Side-chain swaps in a minibinder against a GrpB family protein

The target was a GrpB family protein from Bacillaceae.

Target sequence: MKKKIEIVPYRTSWEEDFQTEKKTIDLLLQEKAAIYHIGSTSIPNMFAEPIIDMMIVVKSLKKFDEYSDVLLTLGYEQMGDQCNQDRRFFIKCDEKCSFHIQVYAEGNTAIERNIAFREYMIAHTDQAIEYIKLKKELVKNNPKSKEEYKRGRKEFIDDIDQKAGEWKK

Starting minibinder sequence: MSIQATRDFFRDNGLSGDALVNLLLFWAFYEDMEDDEERRQAFVERAADYESEDEAEELADRLLELARQQ

Predicted structure:
């Protein structure tokens, strides 16, 4: 909580870092799950925290829970509260960048929302710019509060999700 | 300075595709930088990935001039 939130220019290494981690996870999961790069580090040229957001799609979260400990062997820590039955959340912190994993079961609407968000932001540079400006303002106002930063982005993200959903129809 | 004016400026100066998007987002990120020369220099360093250094400096000068007219 004492570290200042850092927004940095896009790094091409983020895609390489994702692909390397994906390959390791694919092997451990015996390639039975789809793995996506999502969030701001998946959007070329975006300014972002250096956090590789990954989405893993499985057939069943209940079944996934039986083997999710493989992620712990990679240094991940399971986060979030137990009342959220709709996803699993894992974090691994590295000096170079952090990895955040969200796991969803097939059929969860968050899957298409996350994919559409990325595609929409790539296609709409004006919105990418608005997101950058929002991020800078939020960090300026609360530079050490990840919670306030996350909360402050919610309305923008919800608006983009709605627009992206309509855009993809 | 509007996003569309900046985009039009880049297109008018021969930028397109990834270079245009990168420089547009980069310029927007530093819009609140108080020191125009500092912002100019940061832009030149980024633009030199896509243009010669001389062209990047000319582009930055014209971009700042356009921004001040707003």

All structures and binding effects described here were computed, and none was measured.

Step 1. The first swap was A28V, in binder helix 2, where the alanine rested against target I129. The variant ranked about level with the start, which remained the parent sequence. The valine only grazed target I129, K133 and K136. Binder F26 picked up target P9, while binder E31 lost its packing and salt bridge with target K133, so small gains and losses may have cancelled.

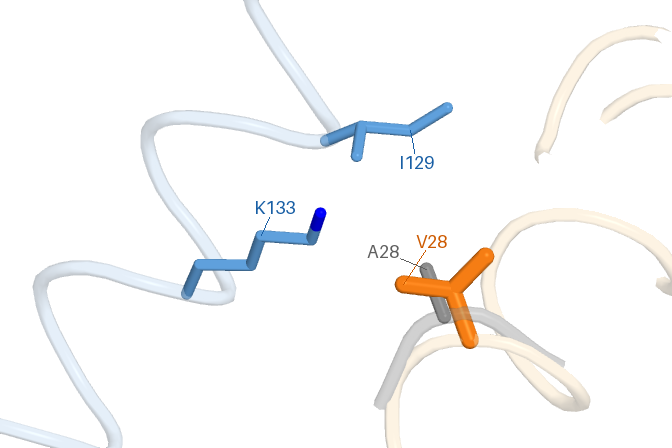
A28V, with the old side chain in gray, the new one in orange, and target I129 and K133 in blue. Each close-up shows one of several predicted models, with close polar atoms joined by dashes; some don't hold up in repeat predictions, and the text doesn't count them.

Step 2. D18L, N22H and E31Y were made together in helix 2. Binder D18 and N22 had both hydrogen-bonded to target N45, a loop residue, and E31 had paired with target K133. The combination underperformed in silico and could not be placed reliably on the target. Disturbing several polar contacts at once was a plausible cause, but no single swap could be blamed.

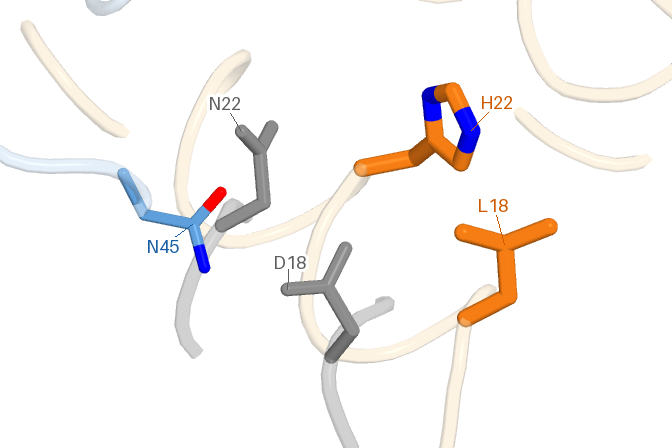
N22H and D18L near target N45, with the variant laid onto the parent's pose.

Step 3. D18T alone replaced the aspartate that hydrogen-bonded to target N45. It ranked lower than the parent sequence, and its binding mode was uncertain. Threonine can form hydrogen bonds too, so the loss suggested that the charge or geometry of the carboxylate mattered here.

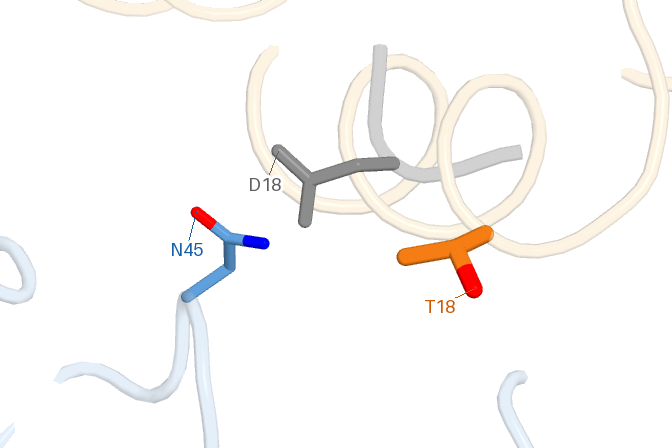
D18T beside target N45.

Step 4. N22Y put an aromatic ring where the binder's asparagine had lain against target N45 and hydrogen-bonded to it. The result was a predicted loss. There was no trustworthy model of the complex to read contacts from, though tyrosine may simply have been too bulky beside this target loop.

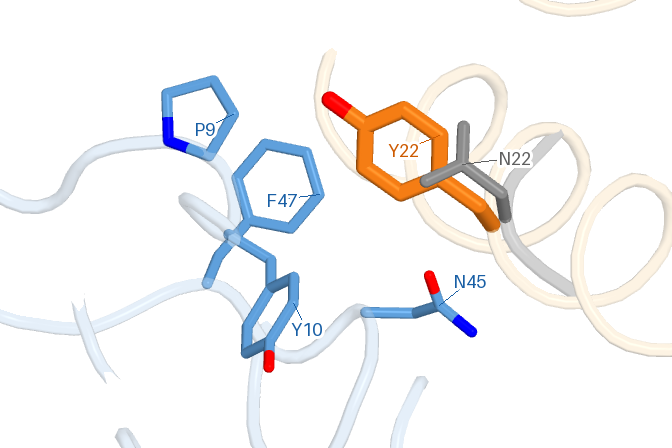
N22Y with target P9, Y10, N45 and F47.

Step 5. N22S exchanged the same asparagine, a partner of target N45, for a smaller polar residue. This variant ranked higher and became the parent sequence. The serine only brushed N45, the hydrogen bond was gone, and binder V21 also lost its contact with N45. The contacts did not explain the gain, although a smaller side chain may have fitted beside the loop with less strain.

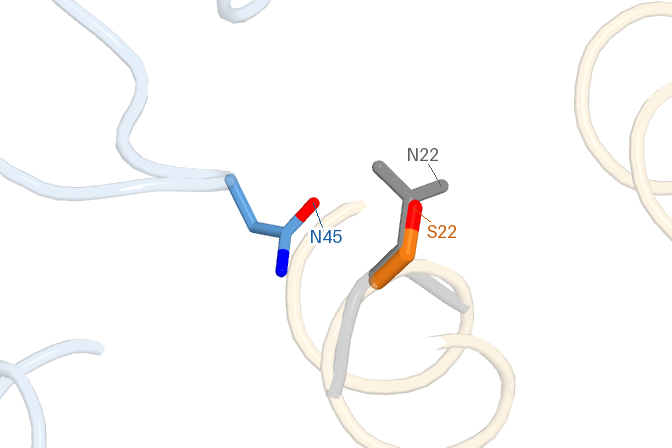
N22S next to target N45.

Step 6. This step combined R7L, L25Y and E51M. Binder R7, in helix 1, had formed a salt bridge with target D126, and L25, in helix 2, had sat among target N45, A128, I129 and I132. E51, in a binder loop, had no lasting contact with the target. The variant was expected to be a far weaker binder, and no dependable pose emerged. The lost charge pair or the added bulk could have contributed, but their effects could not be separated.

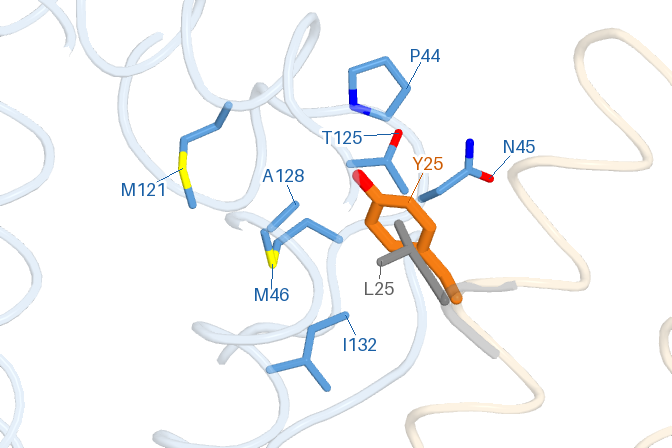
L25Y among target P44, N45, M46, M121, T125, A128 and I132.

Step 7. F29L removed a helix 2 ring that touched target I7, F47, I132 and K136, at a position that also made a backbone hydrogen bond to K136. The predicted loss was large, and the binder no longer docked convincingly. Leucine is hydrophobic too, but it probably lacked the reach and flat face needed to span the target's loops and helix.

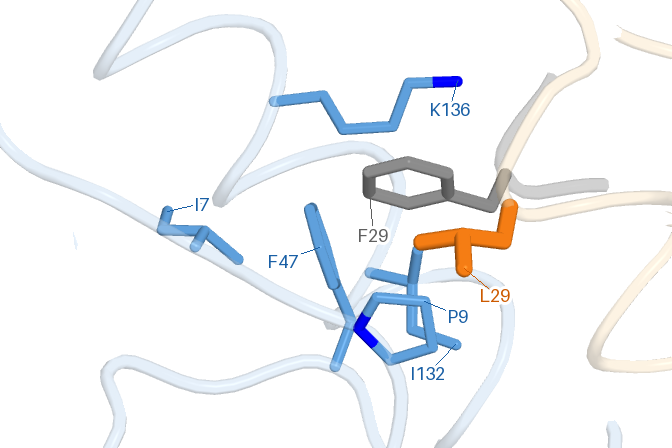
F29L with target I7, P9, F47, I132 and K136.

Step 8. F26T replaced another helix 2 phenylalanine, this one lying against target loop residues P9 and F47. It outperformed the parent sequence in silico by a wide margin and was carried forward. The threonine kept a light contact with F47, and binder L24 now reached target T125. The ring may have propped the binder away from the target, so that trimming it let the helix settle.

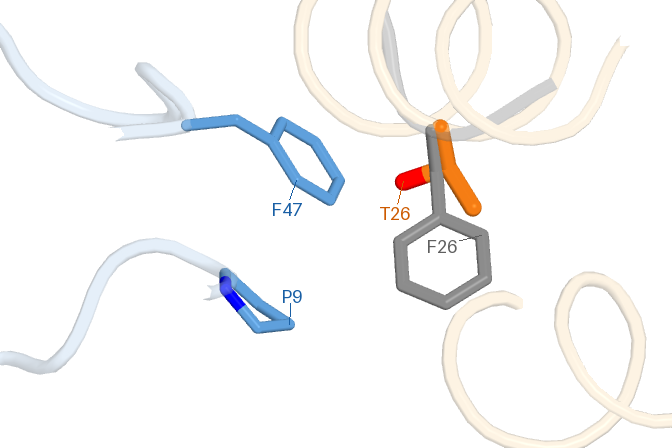
F26T beside target P9 and F47.

Step 9. L25V shortened the leucine that now contacted target N45, F47, A128, I129 and I132. The variant ranked far lower. Valine held on to F47, I129 and I132 but not N45 or A128, and binder S22 and L24 lost touch with target N45 and T125, respectively. It was probably too short to fill the space between the target's loop and helix.

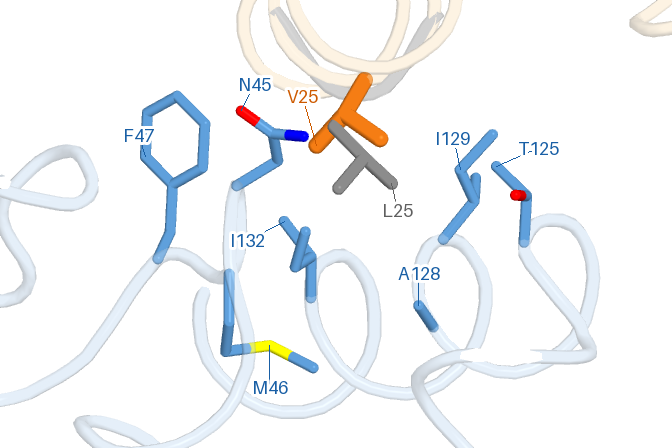
L25V among target N45, M46, F47, T125, A128, I129 and I132.

Step 10. In helix 1, I3T changed an isoleucine that leaned on target I129. The ranking was essentially unchanged, and the parent sequence kept its isoleucine. Threonine made the same contact, which suggested that a smaller, more polar branched residue was enough here.

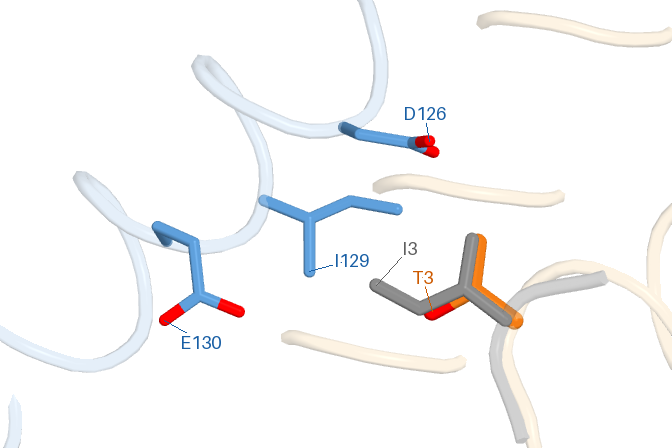
I3T with target D126, I129 and E130.

Step 11. E31L took the charge from a helix 2 glutamate that lay along target K133 and formed a salt bridge with it. This was a predicted loss. Leucine made no persistent contact with the target, so the missing charge pair was the likely cause. That bridge had also disappeared in step 1 at no net cost, so it seemed helpful rather than essential.

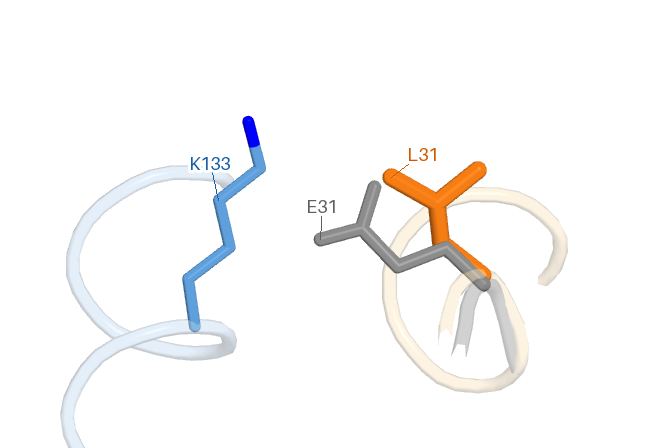
E31L near target K133.

Step 12. Y30V, also in helix 2, replaced a tyrosine that rested on target F47. The swap gave a predicted gain and joined the parent sequence. Valine only skimmed target K136. Binder R46 gained a hydrogen bond to the backbone of target Y10, while binder E31 lost its packing against target K133. As at position 26, removing a ring near F47 may have eased the fit.

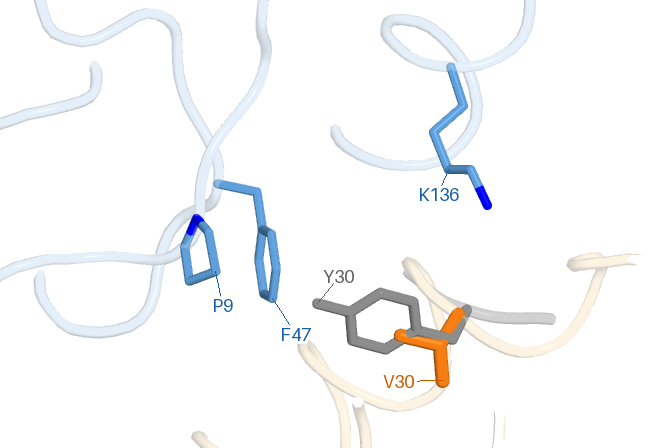
Y30V with target P9, F47 and K136.

Step 13. L25E introduced a carboxylate where leucine touched target N45, A128, I129 and I132. It underperformed badly in silico. Glutamate retained N45 and I132 but gave up A128 and I129, although binder V21 regained target N45. Burying a charge against this largely nonpolar patch, with no compensating partner, was probably costly.

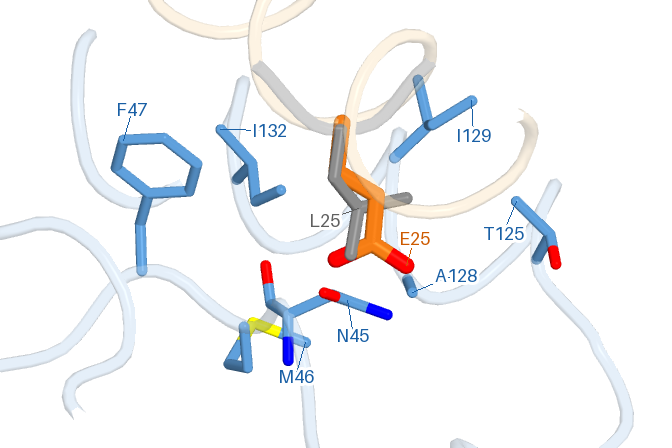
L25E among target N45, M46, F47, T125, A128, I129 and I132.

Step 14. L25Y was combined with F43M and E51V. The leucine had contacted target N45, A128, I129 and I132, whereas binder F43, in helix 3, and E51, in a loop, made no stable target contact. The variant ranked higher, and all three swaps were carried forward. Tyrosine kept the leucine's partners and added target F47 and T125. Binder R7 gained a hydrogen bond to T125, and binder V21 met N45 and T125, while binder S22, L24 and R46 lost contacts with target N45, T125 and Y10, respectively. Since M43 and V51 stayed off the interface, tyrosine was the likeliest contributor. It was not tested alone, however, and had been part of a large predicted loss in step 6, with different companions and an earlier parent.

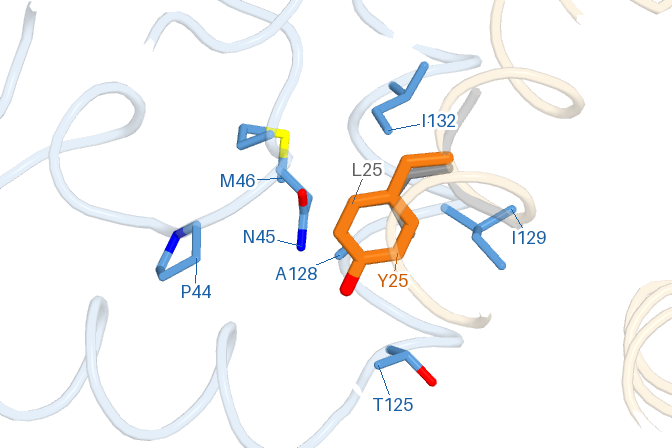
L25Y with target P44, N45, M46, T125, A128, I129 and I132.

Step 15. Y25W enlarged the ring that lay among target N45, F47, T125, A128, I129 and I132. A large predicted loss followed. Tryptophan reached target I43 and M46 but left F47. Binder R7 and V21 both lost target T125, while binder I3 gained target D126. The indole probably exceeded the available room and nudged its neighbours out of position.

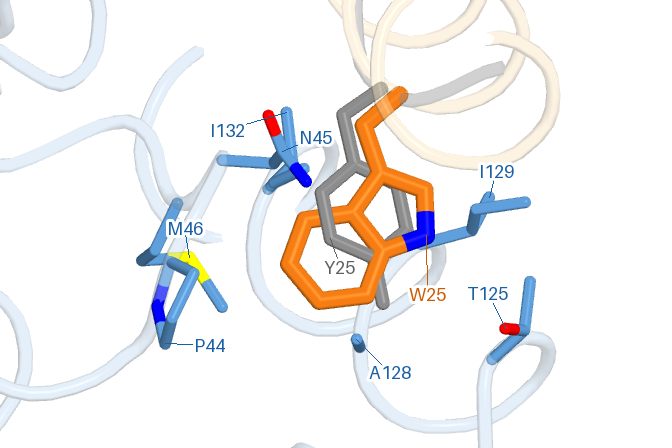
Y25W among target P44, N45, M46, T125, A128, I129 and I132.

Step 16. S22A removed the hydroxyl from a serine that was only in glancing contact with target N45. The variant was on a par with the parent sequence in silico, so serine stayed. Alanine sat against N45, suggesting that small size mattered more here than hydrogen bonding.

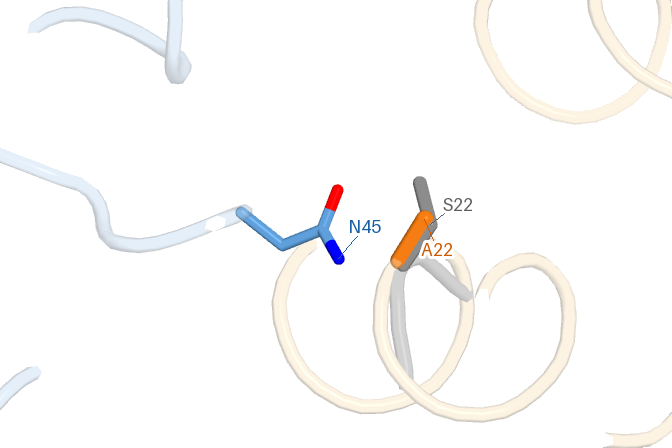
S22A beside target N45.

Step 17. Y25W, F29I and R46F were made together. Binder Y25 had bridged the target's N45 loop and I129 helix, F29 had contacted target I7, F47, I132 and K136, and R46, in helix 3, had just brushed target P9. The variant ranked far lower, with no reliable placement on the target. Tryptophan had already been costly alone, and step 7 suggested that losing the F29 ring hurt too. The effect of R46F could not be judged.

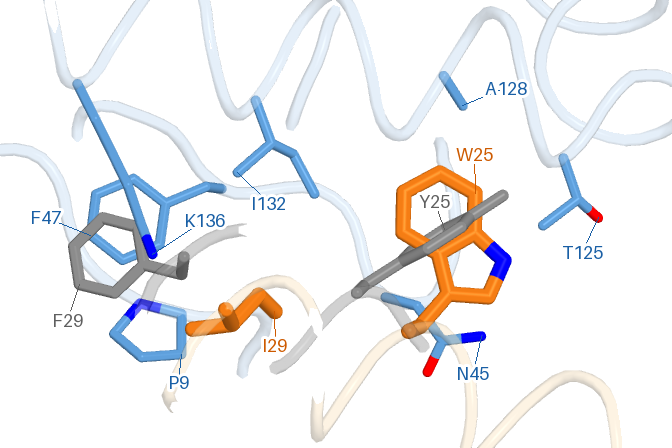
Y25W and F29I with target P9, N45, F47, T125, A128, I132 and K136.

Step 18. A28L lengthened the alanine that now nestled against target I129 and I132. The variant was expected to be a much weaker binder. Leucine kept I129 and gained a backbone hydrogen bond to target K136, but lost I132. Binder R7 and V21 came away from target T125, and binder E31 lost its salt bridge to target K133. Valine had been tolerated in the starting sequence, but the longer leucine probably wedged the helices apart.

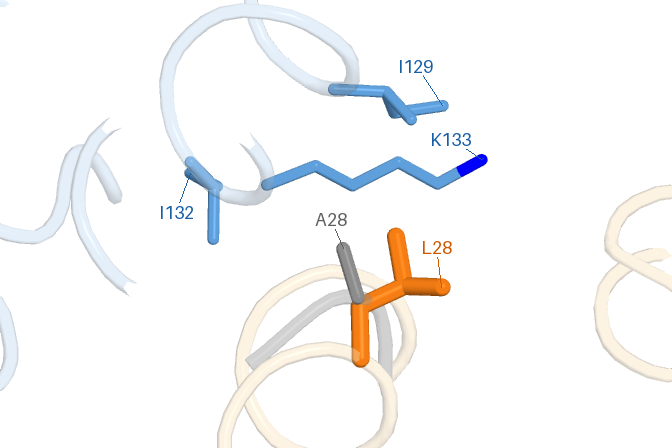
A28L with target I129, I132 and K133.

The best design overall came from step 14. It carried N22S, L25Y, F26T, Y30V, F43M and E51V, ranked far higher than the start, and had a confidently predicted interface.

Final sequence: MSIQATRDFFRDNGLSGDALVSLLYTWAFVEDMEDDEERRQAMVERAADYVSEDEAEELADRLLELARQQ

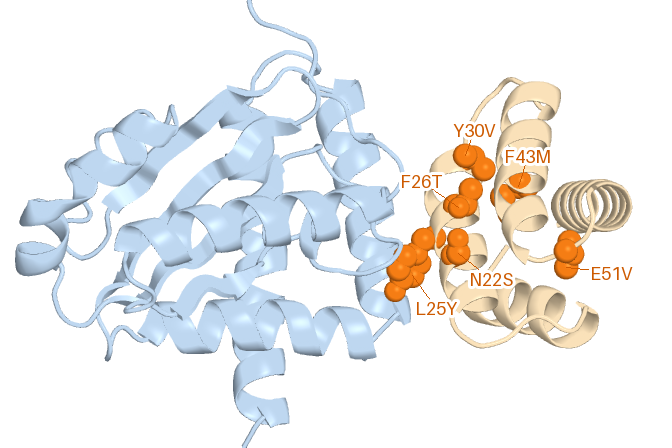
The whole final complex, with the target in pale blue, the binder in pale orange and the side chains that differ from the start as orange spheres.

For this target, the predictions favored an interface carried by binder helix 2, with positions 25 and 29 bridging the target loop at N45 and F47 and the helical face from T125 to K136. Position 25 suited leucine or, in the best combination, tyrosine, while valine, glutamate and tryptophan all ranked far lower. Position 29 favored phenylalanine. Around this core, the predictions favored keeping binder D18 for target N45 and binder E31 for target K133. Binder R7 and D32 made polar contacts with target T125 and K136, respectively, though neither was tested alone, and position 3 accepted isoleucine or threonine against target I129.

Beside the core, the predictions favored small side chains on the binder: serine or alanine at 22, threonine at 26, alanine at 28 and valine at 30. The choices to avoid were aromatic rings at 22, 26 and 30, a side chain as long as leucine at 28, loss of the ring at 29, and a short, negatively charged or oversized residue at 25.